Refining a minibinder against an archaeal TfoX/Sxy family protein

The starting design is an 80-residue minibinder that lays an N-terminal loop and parts of its helices against a TfoX/Sxy family protein from a Candidatus Methanofastidiosa archaeon. All structures and binding effects described here are computed, not measured.

Target sequence: MSWNKSPPELIELFADLNEPFECERKKMFGYPVCYVNGNMFTGLYEDKIIIRLSNEEKEEALSKKELFGPFESMGKTMKQYVTIIDPLTKERSFIASWLNKSFEYTKSLPPKEKKKG

Starting binder: QEEFKVYFSPEFLFMTVDEIVDSAEDFVDLMKENNEDFTRSDLARFARIIMRLYHERADFDPEEAEELFEKLLEILEDFQ

Modelled complex:
Amino acid sequence: MSWNKSPPELIELFADLNEPFECERKKMFGYPVCYVNGNMFTGLYEDKIIIRLSNEEKEEALSKKELFGPFESMGKTMKQYVTIIDPLTKERSFIASWLNKSFEYTKSLPPKEKKKG
Amino acid sequence: QEEFKVYFSPEFLFMTVDEIVDSAEDFVDLMKENNEDFTRSDLARFARIIMRLYHERADFDPEEAEELFEKLLEILEDFQ
Repeated sequence: MSWNKSPPELIELFADLNEPFECERKKMFGYPVCYVNGNMFTGLYEDKIIIRLSNEEKEEALSKKELFGPFESMGKTMKQYVTIIDPLTKERSFIASWLNKSFEYTKSLPPKEKKKG
Repeated sequence: QEEFKVYFSPEFLFMTVDEIVDSAEDFVDLMKENNEDFTRSDLARFARIIMRLYHERADFDPEEAEELFEKLLEILEDFQ
């Protein structure tokens, strides 16, 4: 069993950078996550930011191994996501740019109906 | 011996049964969308981790644990 906490500074940064987006803010097992039209586009996992990207943007991101890594959970790779590594060391404008790419891509996907009110 | 590498925020310790179930449903959707080899067996293992963590809570309540278990079983039974 492992308990990994997002640093408080990361939680604050994440909230600040996602403030401009029209999205639903939820928690997934205590990690903040954000949805647009019922589709998740970003969230925190451990000490990283995860973002959903198009195949082209994902390939670009993953080519930059010092900045991005894969998103893995339960021994499985989450094929549509990448992680931003060490986000507290990155320029805010860098993170904001990639969050916007993720938001715009995910916003373009077919909407999902929310379950349970 | 080692569990799946799945990390929960310490905030899990304060989540209600409904919040845990909502997170589990969202997580299942995420896994199904992003990984073709996510199986019912994987989901059962995930549910067992949830139940173990819940059982370890200082505010453990057997009646709520039973409710959580039943709701996780529903997710598992609905898994396609």

The binder's loop makes backbone hydrogen bonds with target F29 and M74. Its second helix runs from target M28 and F29 toward M78, Q80 and Y81, while its third helps cover F29 and M74. Each step mutates the working design, the best binder so far.

We begin with L13Y, E25T and L53F. Binder L13 grazes target W3, E25 grazes target K116, and L53 rests on target M1 and W3. After these mutations, the binder shows predicted parity in affinity with the starting design, which we keep. None of the new side chains holds a steady contact, suggesting that these peripheral contacts contribute little.

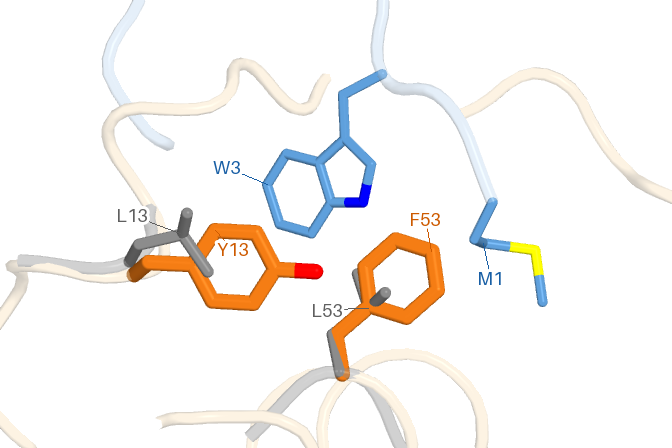
L53F and L13Y near target M1 and W3, with old side chains gray, new ones orange and target residues blue. Only one of the repeated predictions is pictured each time, with dashes for its possible hydrogen bonds; the discussion ignores those that don't recur across predictions.

Consider F4E, E11L and F27N. Binder F4 touches target M74, E11 pairs with target K27, and F27 lies against target M28, F29, S73 and M74. Predicted affinity is lowered, so the mutations are dropped. E4 makes no steady contact, L11 lacks the salt bridge, and N27 reaches only target M28 and F29. Stripping aromatic cover from target M74 is a plausible cost.

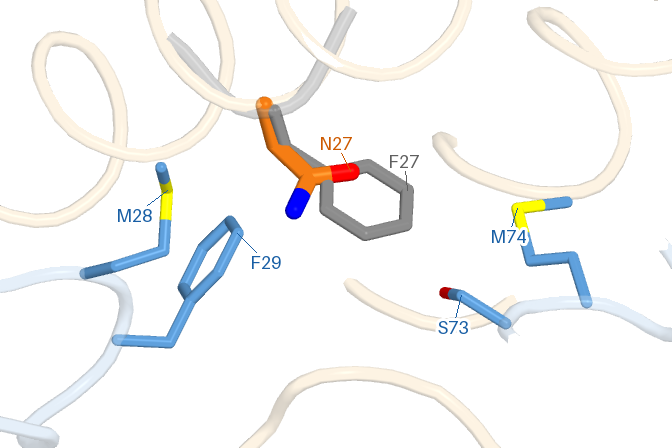
F27N with target M28, F29, S73 and M74.

Next come Y7M, D22E and F27Y. Binder Y7 leans on target Y45, D22 pairs with target K26, and F27 fills the site just described. This binder is predicted to match the working design, which stays. M7 adds target M28 and F71, E22 keeps the salt bridge, and Y27 hydrogen-bonds to target S73. Extra contacts evidently need not improve a prediction.

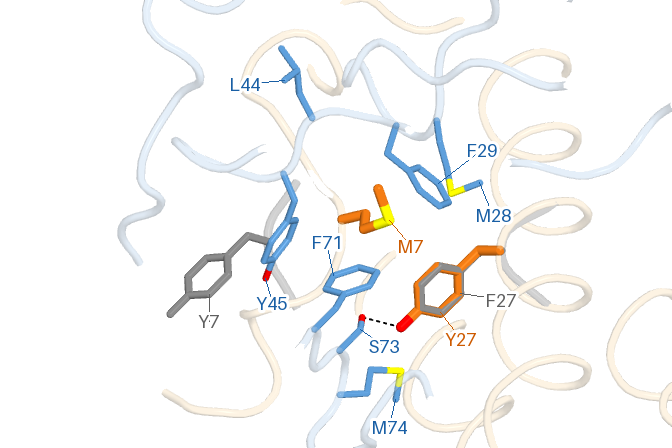
Y7M and F27Y near target Y45, F71 and S73, with the old binder laid onto the new pose.

The following step combines F8I, S23D and D26N. Binder F8 touches target W3 and F29, S23 hydrogen-bonds to the target F29 backbone, and D26 pairs with target K26. If these are applied, predicted binding goes up, and the variant becomes the working design. I8 retains target F29, D23 keeps the hydrogen bond, and N26 trades its salt bridge for contact with target M28. Binder Y7 and R45 pick up target M40 and M74, respectively. The fit may be better overall, but no single mutation can be credited.

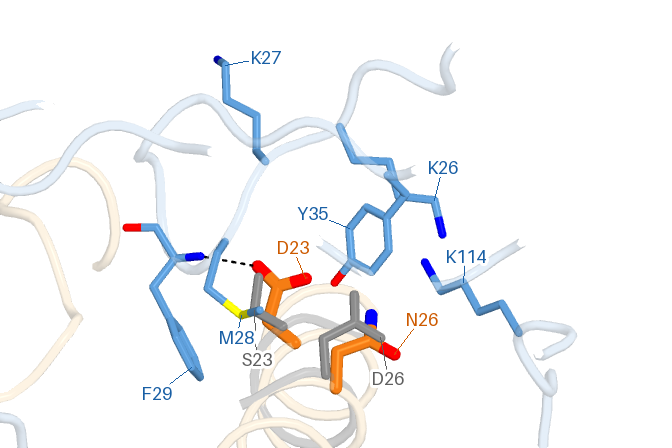
S23D and D26N near target K26, M28 and F29.

Now take D23S, F27Y and N35V. Binder D23 bonds to the target F29 backbone, F27 covers target F29 and M74, and N35 touches target K76 and bonds to the T77 backbone. The predicted outcome is no change, and the working design stands. S23 preserves its hydrogen bond, Y27 gains one to target S73, and V35 loses its own. Serine and aspartate both appear able to serve at position 23.

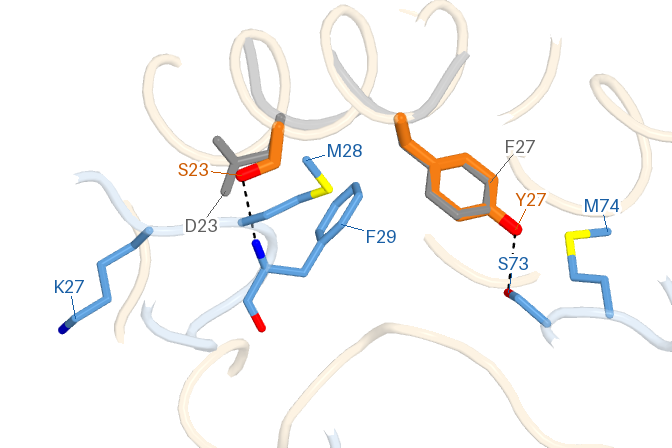
F27Y and D23S with target M28, F29, S73 and M74.

With V6I, D22E and A24S, we alter a valine on target M74, an aspartate now without a steady partner, and an alanine brushing target F29. So, variant versus working design: the variant is predicted to bind tighter, and we carry it forward. I6 stays on target M74, E22 grazes target K115, S24 still brushes F29, and binder I8 reaches target W3. The larger isoleucine may seat the loop more snugly, though the contacts hardly explain the gain.

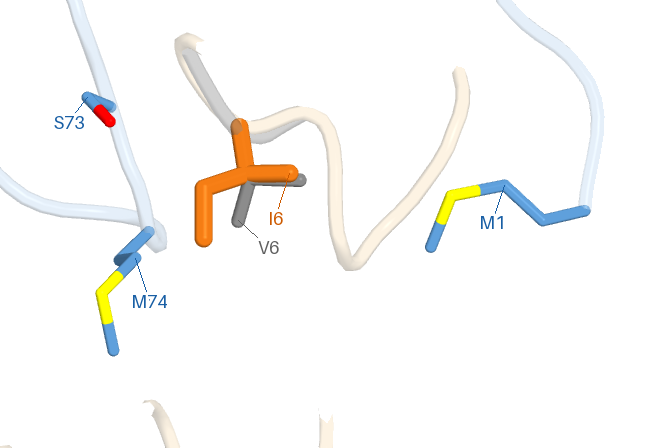
V6I beside target M1, S73 and M74.

We turn to E11R, E36K and L53M. Binder E11 sits on target G30, E36 grazes target K79, and L53 touches target W3. After these mutations, the binder shows a large predicted loss in affinity, and we discard them. R11 and M53 keep their contacts, K36 has no steady partner, and binder I8 leaves target W3. Such small shifts explain little, but turning acids into bases may be costly against a lysine-rich surface.

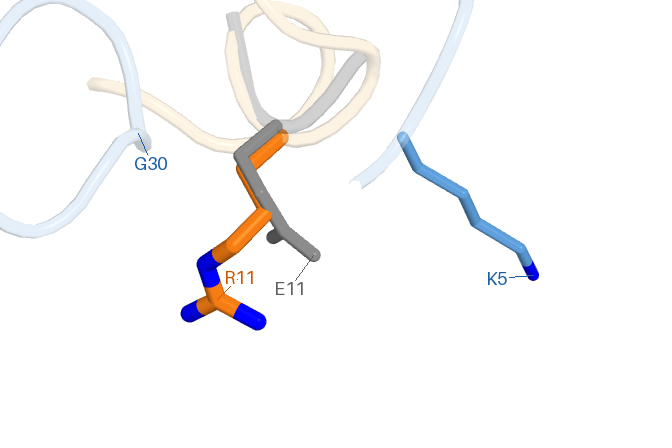
E11R near target K5 and G30.

Consider D29E, E36Q and D42R. Binder D29 and E36 only skim target K112 and K79, whereas D42 forms a salt bridge with target K76. Predicted affinity is sharply lowered, so the working design is unchanged. R42 puts a positive charge beside target K76, and binder M31 loses contact with that lysine. With E29 and Q36 still skimming their partners, repulsion is the likeliest explanation.

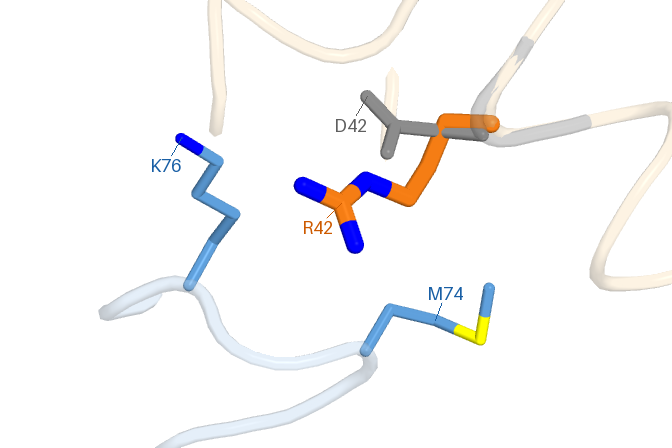
D42R with target M74 and K76.

Next are P10Q, F12V and D23V. Binder P10 nestles against target W3, N4 and K5, F12 brushes target W3 and F29, and D23 bonds to the target F29 backbone. This binder is predicted to underperform the working design badly and is set aside. It cannot be placed reliably, so its contacts are unknown. Valine's side chain cannot hydrogen-bond, and losing proline may loosen the start of the first helix.

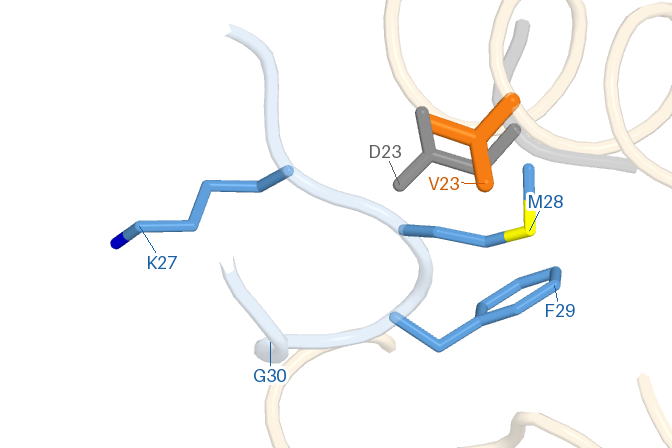
D23V near target K27, M28, F29 and G30.

Another step applies I8F, S9Q and P10M. Binder I8 touches target W3 and F29, S9 bonds to the target F29 backbone, and P10 meets the target's N-terminal segment. With these in place, predicted binding goes down steeply, and we leave them behind. F8 keeps only target W3, Q9 and M10 have no steady contacts, and binder Y7 loses its bond to the target L44 backbone. The compact serine and proline probably help hold this stretch in register.

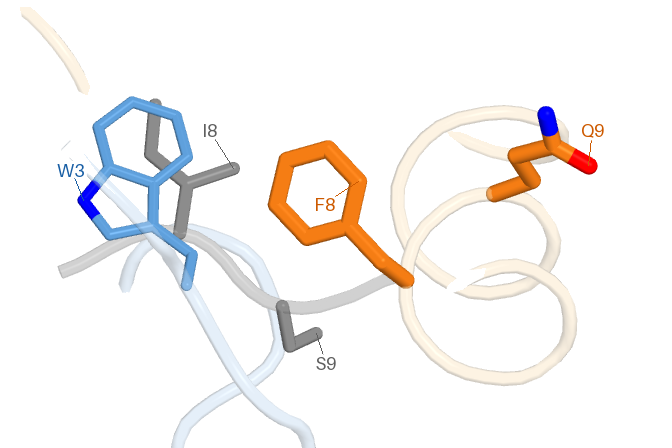
S9Q and I8F near target W3, with the old binder laid onto the new pose.

Now come K5R, F27Y and N34Q. Binder K5 pairs with target E46, F27 covers target F29 and M74, and N34 lies along target M78 to Y81, bonding to the backbone. The predicted outcome is an improvement, giving a new working design. R5 keeps the salt bridge, Y27 bonds to target S73, and Q34 adds a hydrogen bond to target Q80. Glutamine's reach may help, as may arginine's broader charged group. F27Y has already appeared in variants that tied, so its share is uncertain.

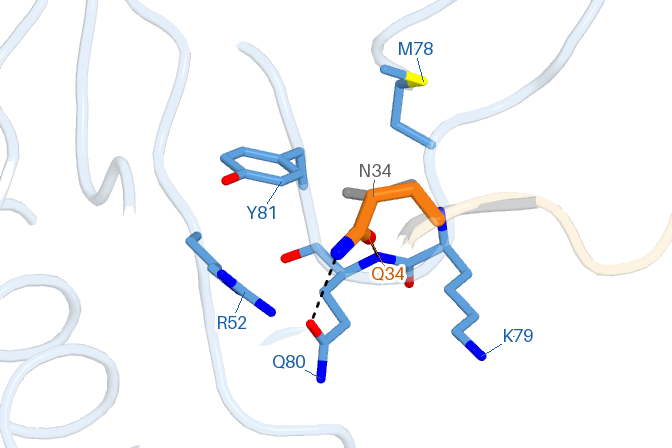
N34Q with target M78, K79, Q80 and Y81.

Take D23E, L30Q and F46Y. Binder D23 bonds to the target F29 backbone, L30 sits against target M40, M78 and Y81, and F46 covers target F29 and M74. Set against the working design, the variant is predicted to bind far more weakly and is not kept. No dependable pose emerges. Polar groups may be unwelcome on these hydrophobic patches, and glutamate may be too long for position 23.

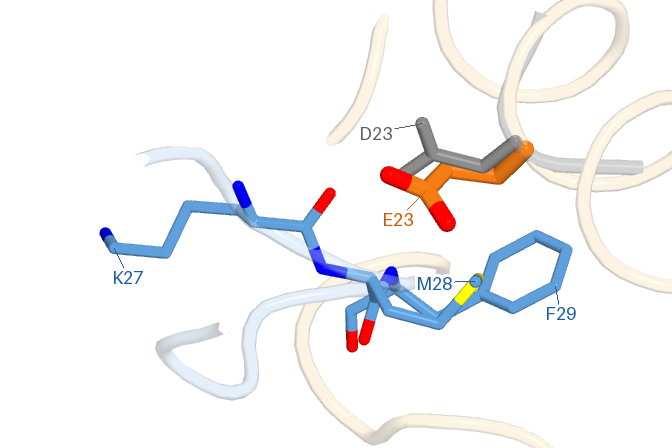
D23E near target K27, M28 and F29, with the variant laid onto the earlier design's pose.

We next try E33M, Q34N and N35S. Binder E33 pairs with target R52 and K112, Q34 bonds to target K79 and Q80, and N35 touches target K76. After these mutations, the binder shows a predicted loss in affinity, so we drop them. M33 touches target K112 without salt bridges, N34 loses target Q80, and S35 barely reaches K76. A thinner polar network is the likely cause.

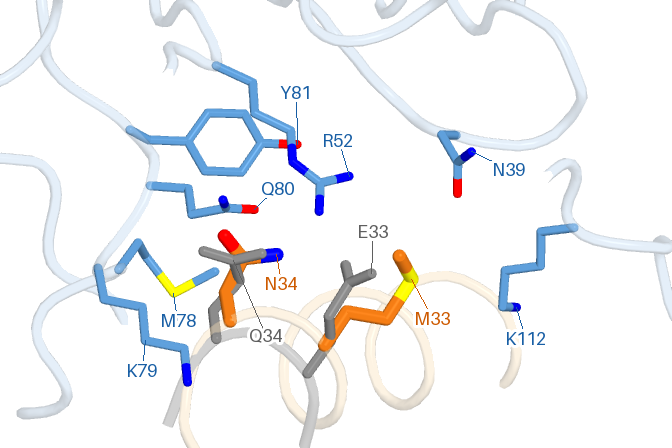
Q34N and E33M near target R52, Q80 and K112.

Consider M15Q, E25D and Q34M. Binder M15 rests on target F29, E25 grazes target K115, and Q34 hydrogen-bonds along the target's K79 and Q80. Predicted affinity is greatly lowered, and the working design remains. The pose is too uncertain to read. Plausibly the chemistry is mismatched at both ends, with an amide facing an aromatic ring and methionine replacing a hydrogen-bonding side chain.

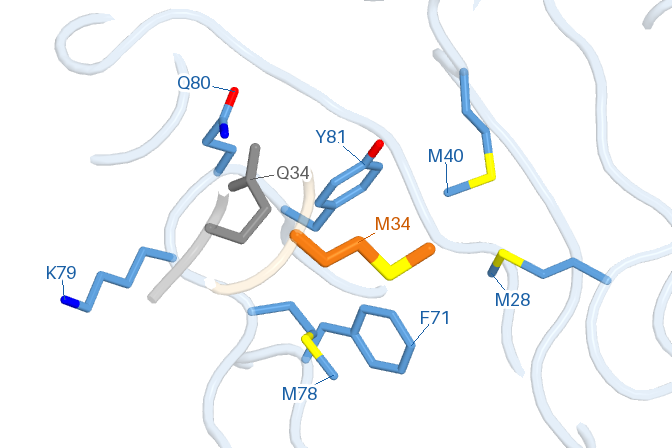
Q34M near target M78, K79, Q80 and Y81.

Then come F4M, E22Q and N26I. Binder F4 now just brushes target S2, E22 has no steady partner, and N26 touches target M28. This binder is predicted to match the working design, which we retain. M4 meets target M1, Q22 stays free, and I26 keeps target M28. These positions seem permissive.

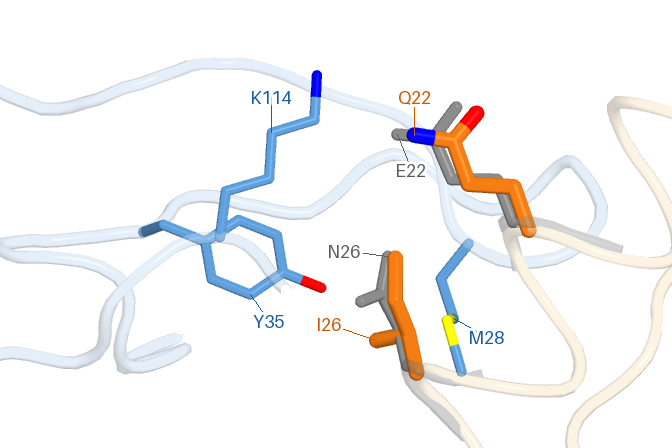
N26I and E22Q near target M28, Y35 and K114.

Now apply S24A, E25K and N26E. Binder S24 and E25 skim target F29 and K115, and N26 touches target M28. Predicted binding stays flat, so nothing is carried forward. A24 still skims target F29, K25 has no steady contact, and E26 adds a hydrogen bond to target Y35. Charge appears to matter little along this edge.

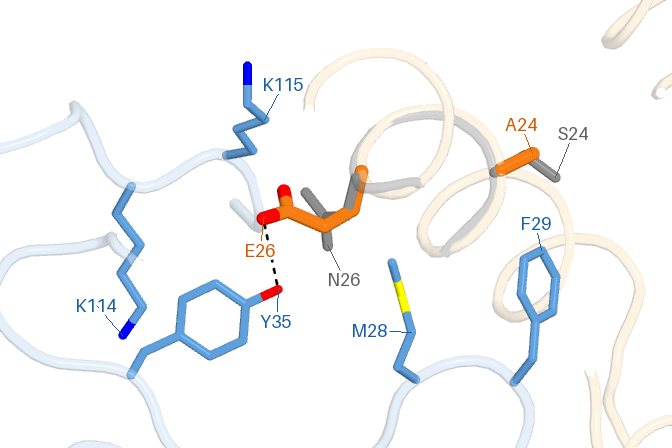
N26E and S24A with target M28, F29 and Y35.

We move to I8L, M31I and F46N. Binder I8 touches target W3 and F29, M31 spans target S73, K76 and M78, and F46 covers target F29 and M74. The predicted outcome is a large loss, and the mutations are discarded. L8 keeps its contacts, but I31 reaches only target M78, N46 leaves target F29, and binder I6 slips off target M74. Shorter side chains probably underfill the center of the interface.

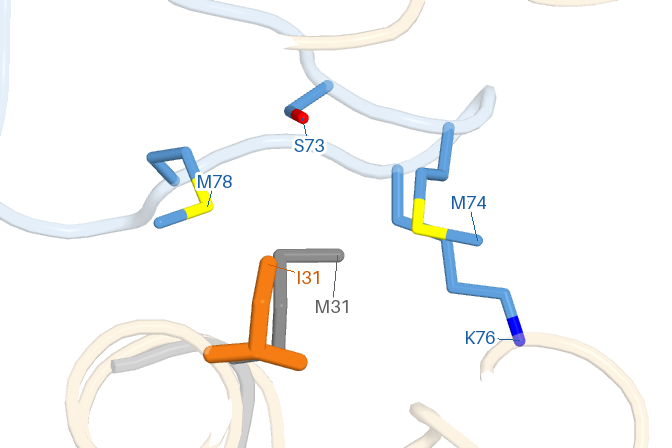
M31I with target S73, M74, K76 and M78.

The best design overall carries K5R, V6I, F8I, D22E, S23D, A24S, D26N, F27Y and N34Q. It is predicted to bind far better than the start, with a confidently modelled interface.

Final binder: QEEFRIYISPEFLFMTVDEIVEDSENYVDLMKEQNEDFTRSDLARFARIIMRLYHERADFDPEEAEELFEKLLEILEDFQ

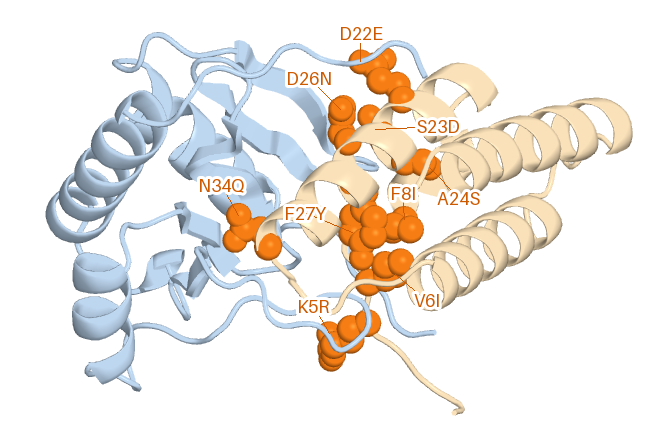
The final complex, with the target pale blue, the binder pale orange and side chains that differ from the start as orange spheres.

Because mutations came in groups, each position's role is an inference. The predictions favor hydrophobic cover for target F29, M74 and M78, supplied by binder I6, I8, M15, L30, M31, F46 and an aromatic ring at 27. Around it they favor short, precise contacts: binder S9 and serine or aspartate at 23 for the target F29 backbone, and P10 against the target's N-terminal segment. Longer binder side chains suit other sites, with Q34 reaching target Q80, R5 pairing with target E46, and E33 pairing with target R52 and K112. Binder D42 supplies an acid for target K76.

Binder positions 22 and 24 to 26 look comparatively free to vary. The predictions disfavor polar or shorter replacements in the hydrophobic center, longer residues at binder positions 9 and 10, and positive charges at 11, 36 and 42, above all where they face target K76.